Scientist: The target is a DUF5018 domain-containing protein from Capnocytophaga, and the binder is a 63-residue minibinder.

Target sequence: MKRYILYALFAILAIGFNSCLKSNLEELPAFEENDVTNVDRVEYRFISDEISKASNQKIVKFINLTVNKKEINKTDKTVKIEVTVPAANSDFPIVERDKVSKANLTVILSVSTAARVFPIGDAPRLGTPGDWTNPHKYKIEAANGNTAEWTVEVTNVTK

Starting binder: MKKITEETIKKLLEEGKLDPNDYKKPQKVEYEGITFYIRALNNGFLFQILDEDKNMLYDIPLD

In silico complex, binder last:
């Protein structure tokens, strides 16, 4: 038997008996899901008059909106979100509340374990401020490399 | 001001000092004697660095 055939058989047997290497080699199950699993929150951000002592910059405030409806359709790959703006208070002045609209919101989603989310076109990066006047598309890539295209929409902002 | 980098994030994750899946509130992190707050988003593919007054400093996207 030629020497390289013997090495090939030995390498196959060594892989089969090495559970740590086998586990790393297979990495099973690699997560296959590429879904939106939750609407975590929708925020309104504004620059307040308060000064951060650490940075000497005006403090950016994050105001959570109430998520009244989160319709997640895994078959159609759509997310429809309805929100209510909270009442004004000392941390959320009425002048800022009056400015809230679809045009400047921060949407934070939860997606399948280990999946990655990429904006398509002019979609804002999730977790940063963006214009939600129109629906946005996102590519969700599962850990195994499979992709799906999702459409996310804020359908209503109630003040 | 000390800067949190992508390498810093990876070290904190490896040491278990930062949870990549906890979206609910900024996570307090001590790094080289300085307090930061870090918002982990997008299954740990976006980290938002806040100063100790929770003011937004910058993003660190991974990939």
């Amino acid at each position: 038997m030629k020497r390289y055939i013997l090495y090939a058989l030995f390498a196959i047997l060594a892989i089969g008996f090495n559970s740590c290497l086998k586990s790393n080699l297979e990495e099973l199950p690699a997560f296959e899901e590429n879904d939106v699993t939750n609407v975590d929150r929708v925020e309104y951000r504004f620059i307040s008059d308060e000064i951060s002592k650490a940075s000497n910059q005006k403090i950016v405030k994050f105001i959570n909106l109430t998520v009244n409806k989160k319709e997640i359709n895994k078959t159609d790959k759509t997310v429809k979100i309805e929100v209510t703006v909270p009442a004004a208070n000392s941390d959320f002045p009425i002048v800022e509340r009056d400015k809230v609209s679809k045009a400047n919101l921060t949407v934070i989603l939860s997606v399948s374990t280990a999946a990655r989310v990429f904006p398509i076109g002019d979609a804002p990066r999730l977790g940063t401020p963006g214009d939600w006047t129109n629906p946005h598309k996102y590519k969700i890539e599962a850990a195994n490399g499979n992709t799906a295209e999702w459409t996310v929409e804020v359908t209503n902002v109630t003040k | 001001m000390k800067k949190i980098t992508e390498e810093t994030i990876k070290k904190l994750l490896e040491e278990g000092k930062l949870d990549p899946n906890d979206y609910k509130k900024p996570q307090k992190v001590e790094y080289e004697g300085i307090t930061f707050y870090i918002r982990a988003l997008n299954n740990g593919f976006l980290f938002q660095i806040l100063d100790e007054d929770k003011n937004m400093l910058y993003d660190i996207p991974l990939d």

Where do they meet?

Colleague: On a patch of target strands and loops. Binder Leu41, Phe45, Leu46 and Pro61 rest against target Ile108, Arg116, Thr128 and Arg125, respectively. Binder loop residues Asn42 and Asn43 hydrogen-bond to the target backbone, and binder Asp51 to target Ser52. Every structure and binding effect here is inferred by computation rather than observed.

Scientist: Each step modifies the incumbent, the best design so far. Does R39Y+N55H make the association less stable?

Colleague: No, predicted stability is about the same, so the start stays. Binder strand position 39 gives up both a salt bridge to target Glu43 and like-charge proximity to target Arg41 and Arg45, effects that may cancel. Binder His55 touches target Ile59, as the asparagine does.

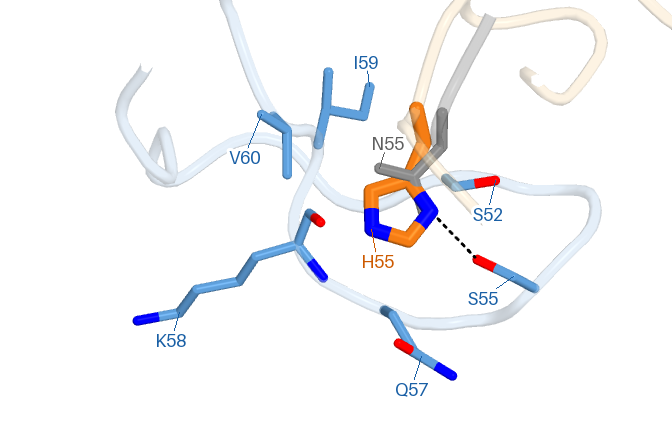
N55H near target Ser52, Gln57 and Ile59, with the old side chain gray, the new one orange and target residues blue. These views use one predicted model apiece and draw its polar contacts as dashes; some don't hold up in repeat predictions, and the text doesn't count them.

Scientist: Assume L41P+E52D is introduced. Is binding predicted to drop?

Colleague: Yes, it's predicted to drop. Binder Leu41 lies against target Ile108 and binder Glu52 grazes target Ala54, but the variant has no reliable placement. Proline lacks a backbone NH and may disrupt the second strand.

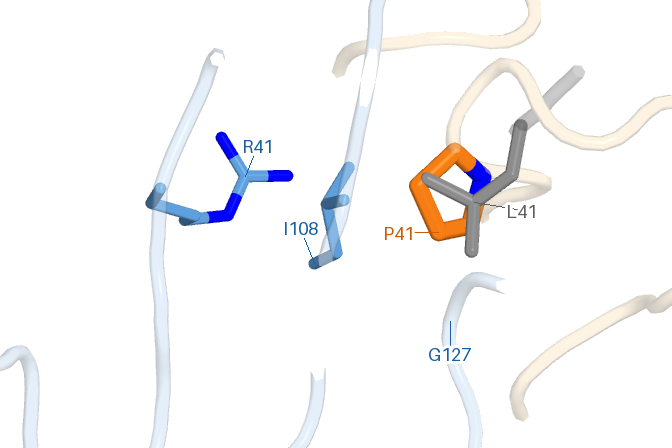
L41P beside target Arg41, Ile108 and Gly127.

Scientist: What is the expected affinity change for F45Y+D63Q?

Colleague: None to speak of. The binder shifts, but its third strand still lays a ring against target Arg116, and its terminal Gln63 makes a backbone hydrogen bond with that arginine. Neither change is kept.

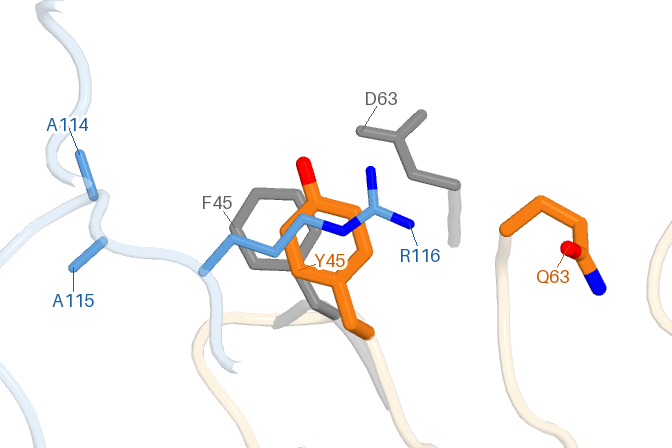
F45Y+D63Q beside target Ala114, Ala115 and Arg116.

Scientist: Does N42M+N55E destabilize the complex?

Colleague: No, modelled stability is similar, and the start remains. Binder Met42 trades a hydrogen bond to target Leu126 for packing on target Leu109, Val117 and Leu126. Binder Glu55 pairs with target Lys61, while binder Arg39 loses its salt bridge. Gains and losses plausibly balance.

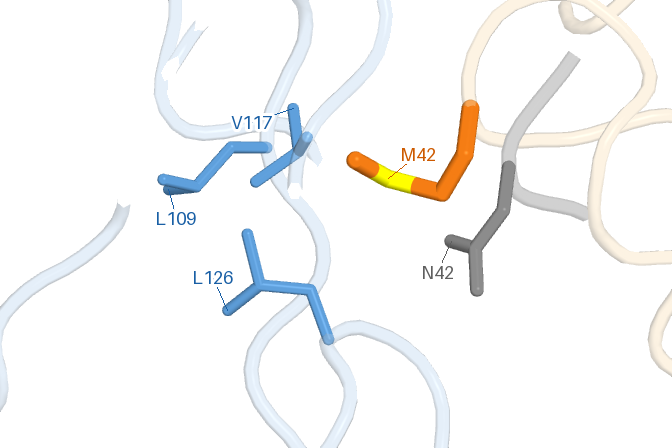
N42M beside target Leu109, Val117 and Leu126.

Scientist: With D53I+M56G, is binding predicted to drop?

Colleague: Yes, sharply, and no dependable binding arrangement emerges. Neither binder loop residue touches the target steadily in the incumbent, so lost contacts don't explain it. Glycine might loosen the loop.

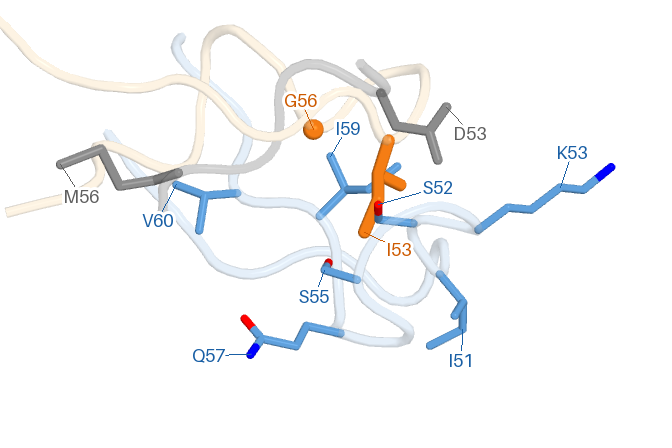
D53I+M56G overlaid on the incumbent's pose, near target Ser52, Lys53, Ile59 and Val60.

Scientist: What affinity change is expected from F45G+D53Q?

Colleague: An increase, making this the new incumbent. Binder position 45 stops leaning on target Arg116, and neither new residue holds a steady contact. The binder resettles, bringing its Asn42 against target Val117 and its Asp63 into a salt bridge with target Arg125. Removing the ring may permit that, though the two changes aren't separated.

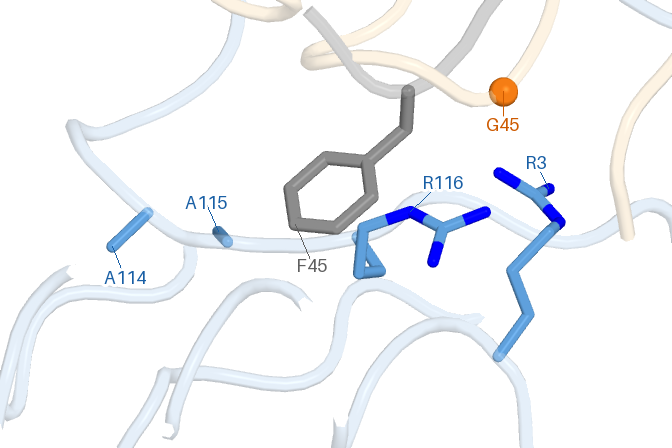
F45G near target Ala114, Ala115 and Arg116.

Scientist: On that background, does L13Y+L46F make the association less stable?

Colleague: Yes, far less stable in the prediction, with no convincing placement. Binder Leu46, on the third strand, fits against target Gly127 and Thr128, where a ring may be too bulky. Binder Leu13 only brushes target Tyr7, but replacing it could disturb its helix.

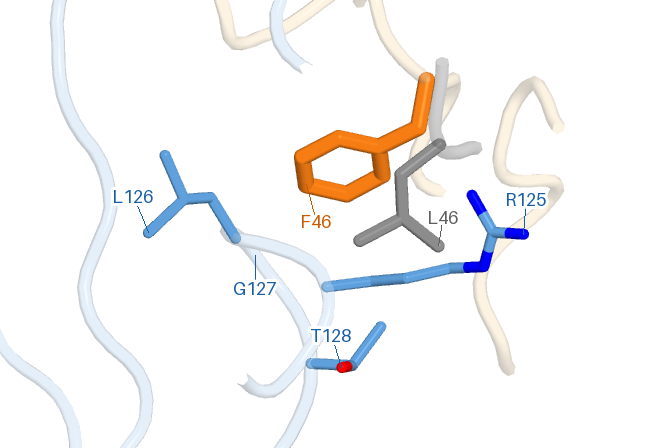
L46F beside target Arg125, Gly127 and Thr128.

Scientist: Suppose L41M+L62W goes in. Is binding predicted to fall?

Colleague: Yes, it's predicted to fall. Binder position 41 lets go of target Ile108, and tail position 62 loses its backbone hydrogen bond to target Arg116. The binder moves, breaking the bond from its Asn43 to target Ser112. New packing around target Ala54 apparently doesn't compensate.

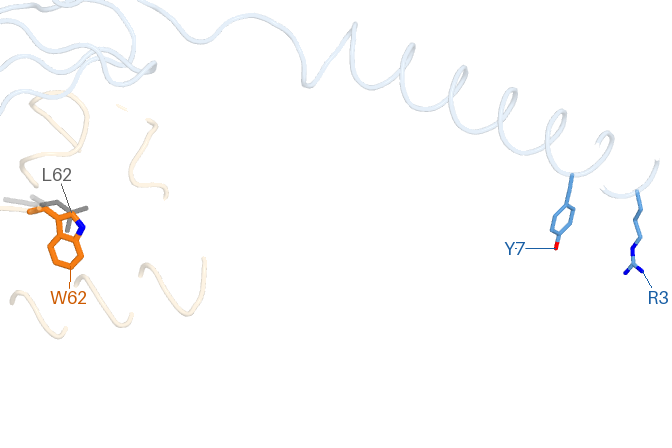
L62W near target Arg3 and Tyr7.

Scientist: What is the expected effect of F47A+P61Y on affinity?

Colleague: A large decrease. Binder Tyr61, on the fourth strand, retains target Arg125 and adds Thr128, but binder Asn42 leaves target Val117. Binder Phe47 has no steady target contact, so it may support the fold instead; the contacts alone hardly explain so large a loss.

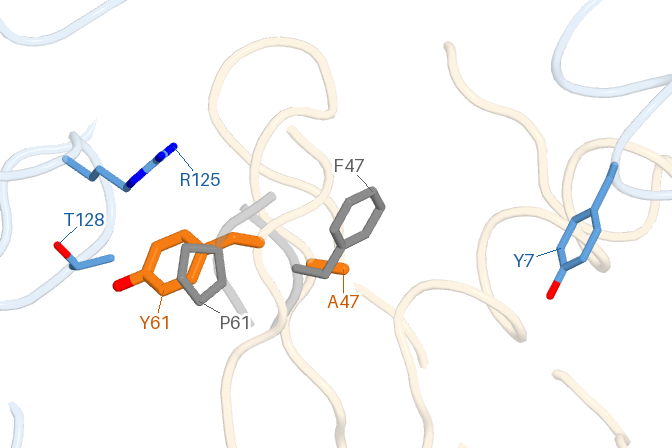
F47A+P61Y with target Tyr7, Arg125 and Thr128.

Scientist: Does Y58M+L62M weaken the association?

Colleague: Yes, the computed association is weaker. The binder loses a light touch between its Tyr58 and target Gln57, plus the backbone hydrogen bond between its Leu62 and target Arg116. Neither methionine finds a lasting partner, perhaps because these flexible side chains position the strand and tail less well.

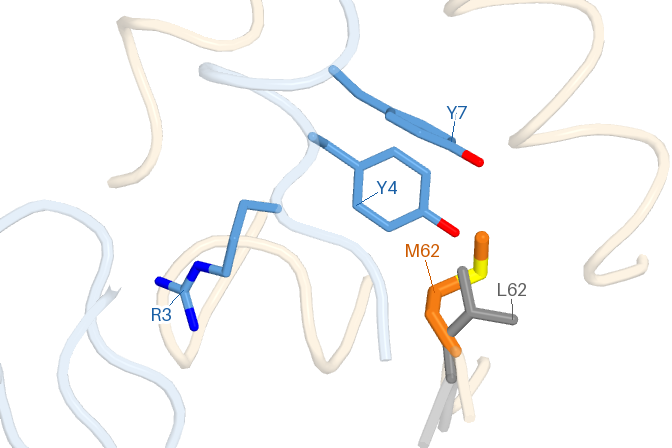
L62M near target Arg3, Tyr4 and Tyr7.

Scientist: Assume L41Y+D63S. Is binding predicted to drop?

Colleague: Yes, a drop is predicted. Binder Tyr41 keeps target Ile108 and hydrogen-bonds to target Arg41, while binder Ser63 touches target Phe118 and makes a backbone hydrogen bond with target Arg125. However, the salt bridge to that arginine disappears, as does the bond from binder Asn42 to target Leu126. Those may be worth more.

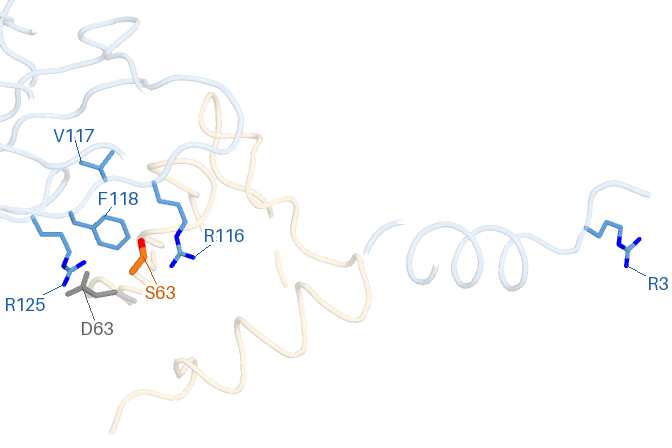
D63S near target Arg116, Phe118 and Arg125.

Scientist: How is affinity expected to respond to G45Y+N55H?

Colleague: With a decrease. Binder Tyr45 packs against and hydrogen-bonds to target Arg116, but binder Asn42 loses target Val117. Binder His55 keeps target Ile59 and belongs to an earlier neutral pair, so the restored ring is the likelier cause.

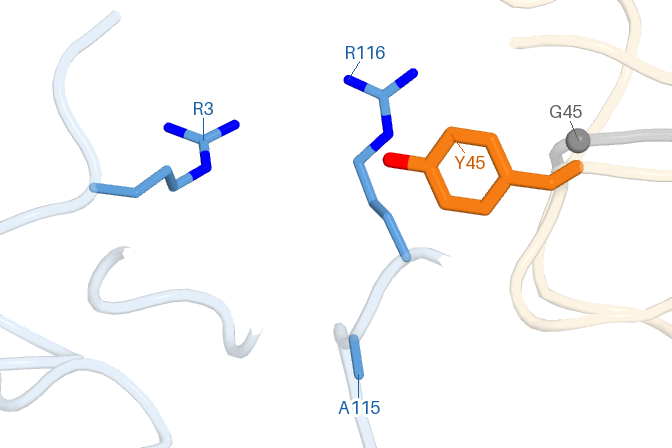
G45Y near target Arg3, Ala115 and Arg116.

Scientist: Does L13V+L41I make the complex less stable?

Colleague: Yes, predicted stability declines. Binder Val13 has no steady contact, and binder Ile41 still meets target Ile108, but the binder slides, parting its Asn42 from target Val117 and its Leu46 from target Thr128. Side-chain shape may matter as well as hydrophobicity.

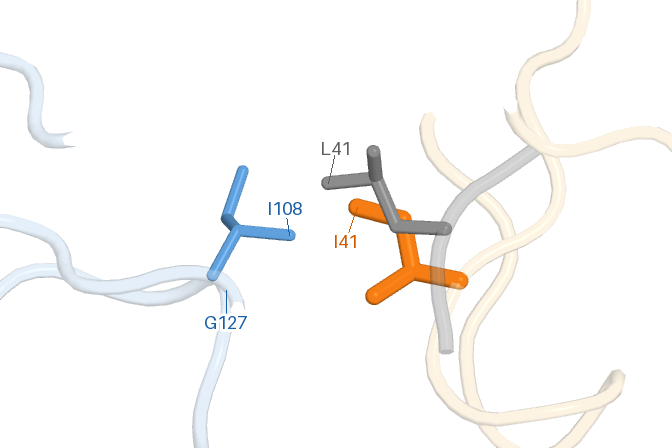
L41I beside target Ile108 and Gly127.

Scientist: If L13F+N43M is introduced, is binding predicted to drop?

Colleague: Yes, steeply, and the binder can't be placed with confidence. Binder Asn43 hydrogen-bonds to the backbone of target Ser112 and Ala115, which a methionine side chain cannot mimic. The ring at binder helix position 13 may also contribute.

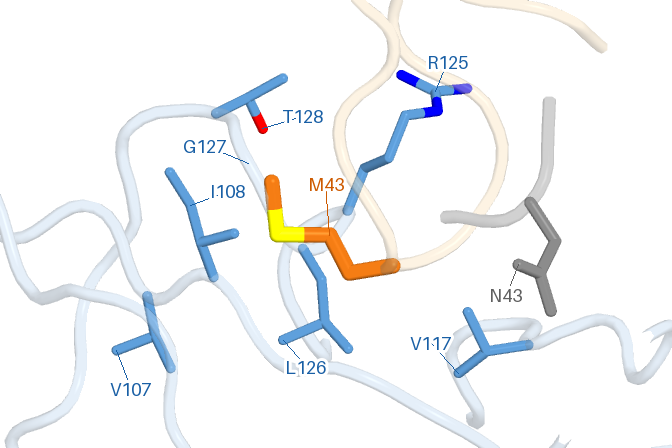
N43M overlaid on the incumbent's pose, with target Ile108, Val117 and Leu126.

Scientist: What is the expected affinity change for R39K+M56Y?

Colleague: A large increase, and both changes join the incumbent. Binder Lys39 still faces the like charge of target Arg41. Binder Tyr56 covers target Val60 and Phe62 as the methionine does, though without its Arg45 contact or backbone bond to Val60. In the shifted pose, binder Leu46 reaches target Arg125, and binder Asp51 and Gln53 hydrogen-bond to target Ser55 and the Lys53 backbone, respectively. Some contacts go, including binder Asp59's salt bridge to target Arg45. A ring may seat the loop better on this hydrophobic patch, but neither change is isolated.

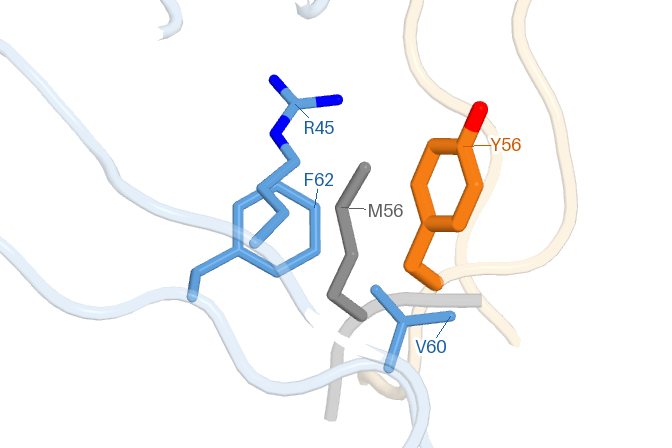
M56Y beside target Arg45, Val60 and Phe62.

Scientist: From there, does D51S+L57I destabilize the association?

Colleague: Yes, severely in the model, leaving no trustworthy pose. Binder Asp51 hydrogen-bonds to target Ser52 and Ser55, and a shorter, uncharged serine probably can't bridge both. Binder Leu57 only skims target Ser55 and Gln57, though its replacement may matter too.

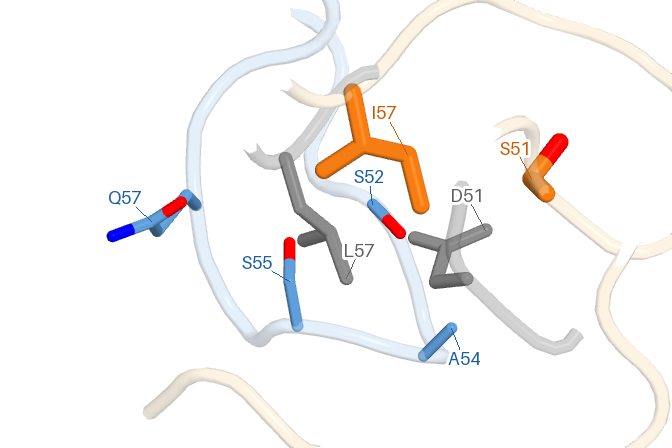
D51S+L57I beside target Ser52, Ala54, Ser55 and Gln57.

Scientist: Assume N43D+Q48L. Is binding predicted to drop?

Colleague: Yes, it's predicted to drop a long way, with no reliable placement. Aspartate resembles binder Asn43 in shape but lacks the amide that can donate hydrogen bonds to the target backbone. Binder Gln48 lightly touches target Arg45, Phe62 and Gly127, and leucine there could share the blame.

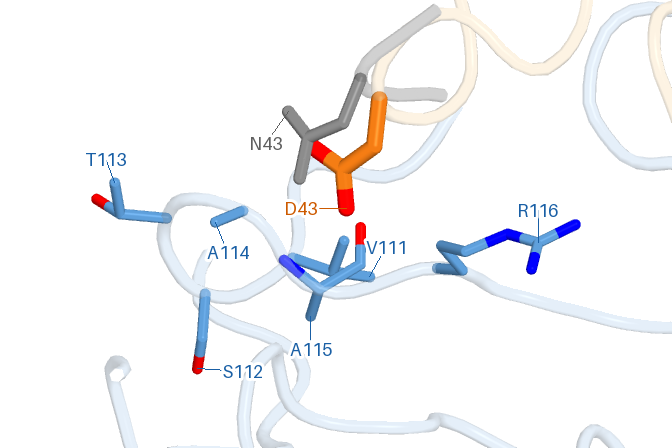
N43D overlaid on the incumbent's pose, near target Ser112, Ala115 and Arg116.

Scientist: Which design comes out best overall?

Colleague: The one carrying R39K+F45G+D53Q+M56Y. It is predicted to bind far better than the start, with a confidently modelled interface.

Final binder: MKKITEETIKKLLEEGKLDPNDYKKPQKVEYEGITFYIKALNNGGLFQILDEQKNYLYDIPLD

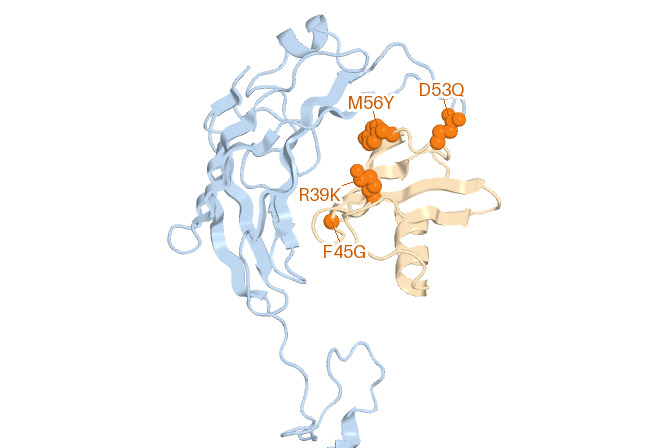
The final complex, with the target pale blue, the binder pale orange and side chains that differ from the start as orange spheres.

Scientist: So what does this target want from a binder?

Colleague: The predictions favor two loops gripping separate patches. In one, binder Asn42 and Asn43 offer amides to the target backbone at Leu126, Ser112 and Ala115, although methionine appears tolerable at 42. In the other, binder Asp51 offers a carboxylate to target Ser52 and Ser55, binder Gln53 bonds to the neighboring target backbone, and binder Tyr56 lays a ring over target Val60 and Phe62.

They also favor binder leucines at 41 and 46, against target Ile108 and Gly127, glycine at binder 45, and binder Pro61 and an acidic Asp63 beside target Arg125.

They argue against restoring a ring at binder 45, removing the amide at 43, or replacing binder Leu13, Leu41, Phe47 or Leu62. Because the changes come in pairs, each of these single-position preferences remains an inference.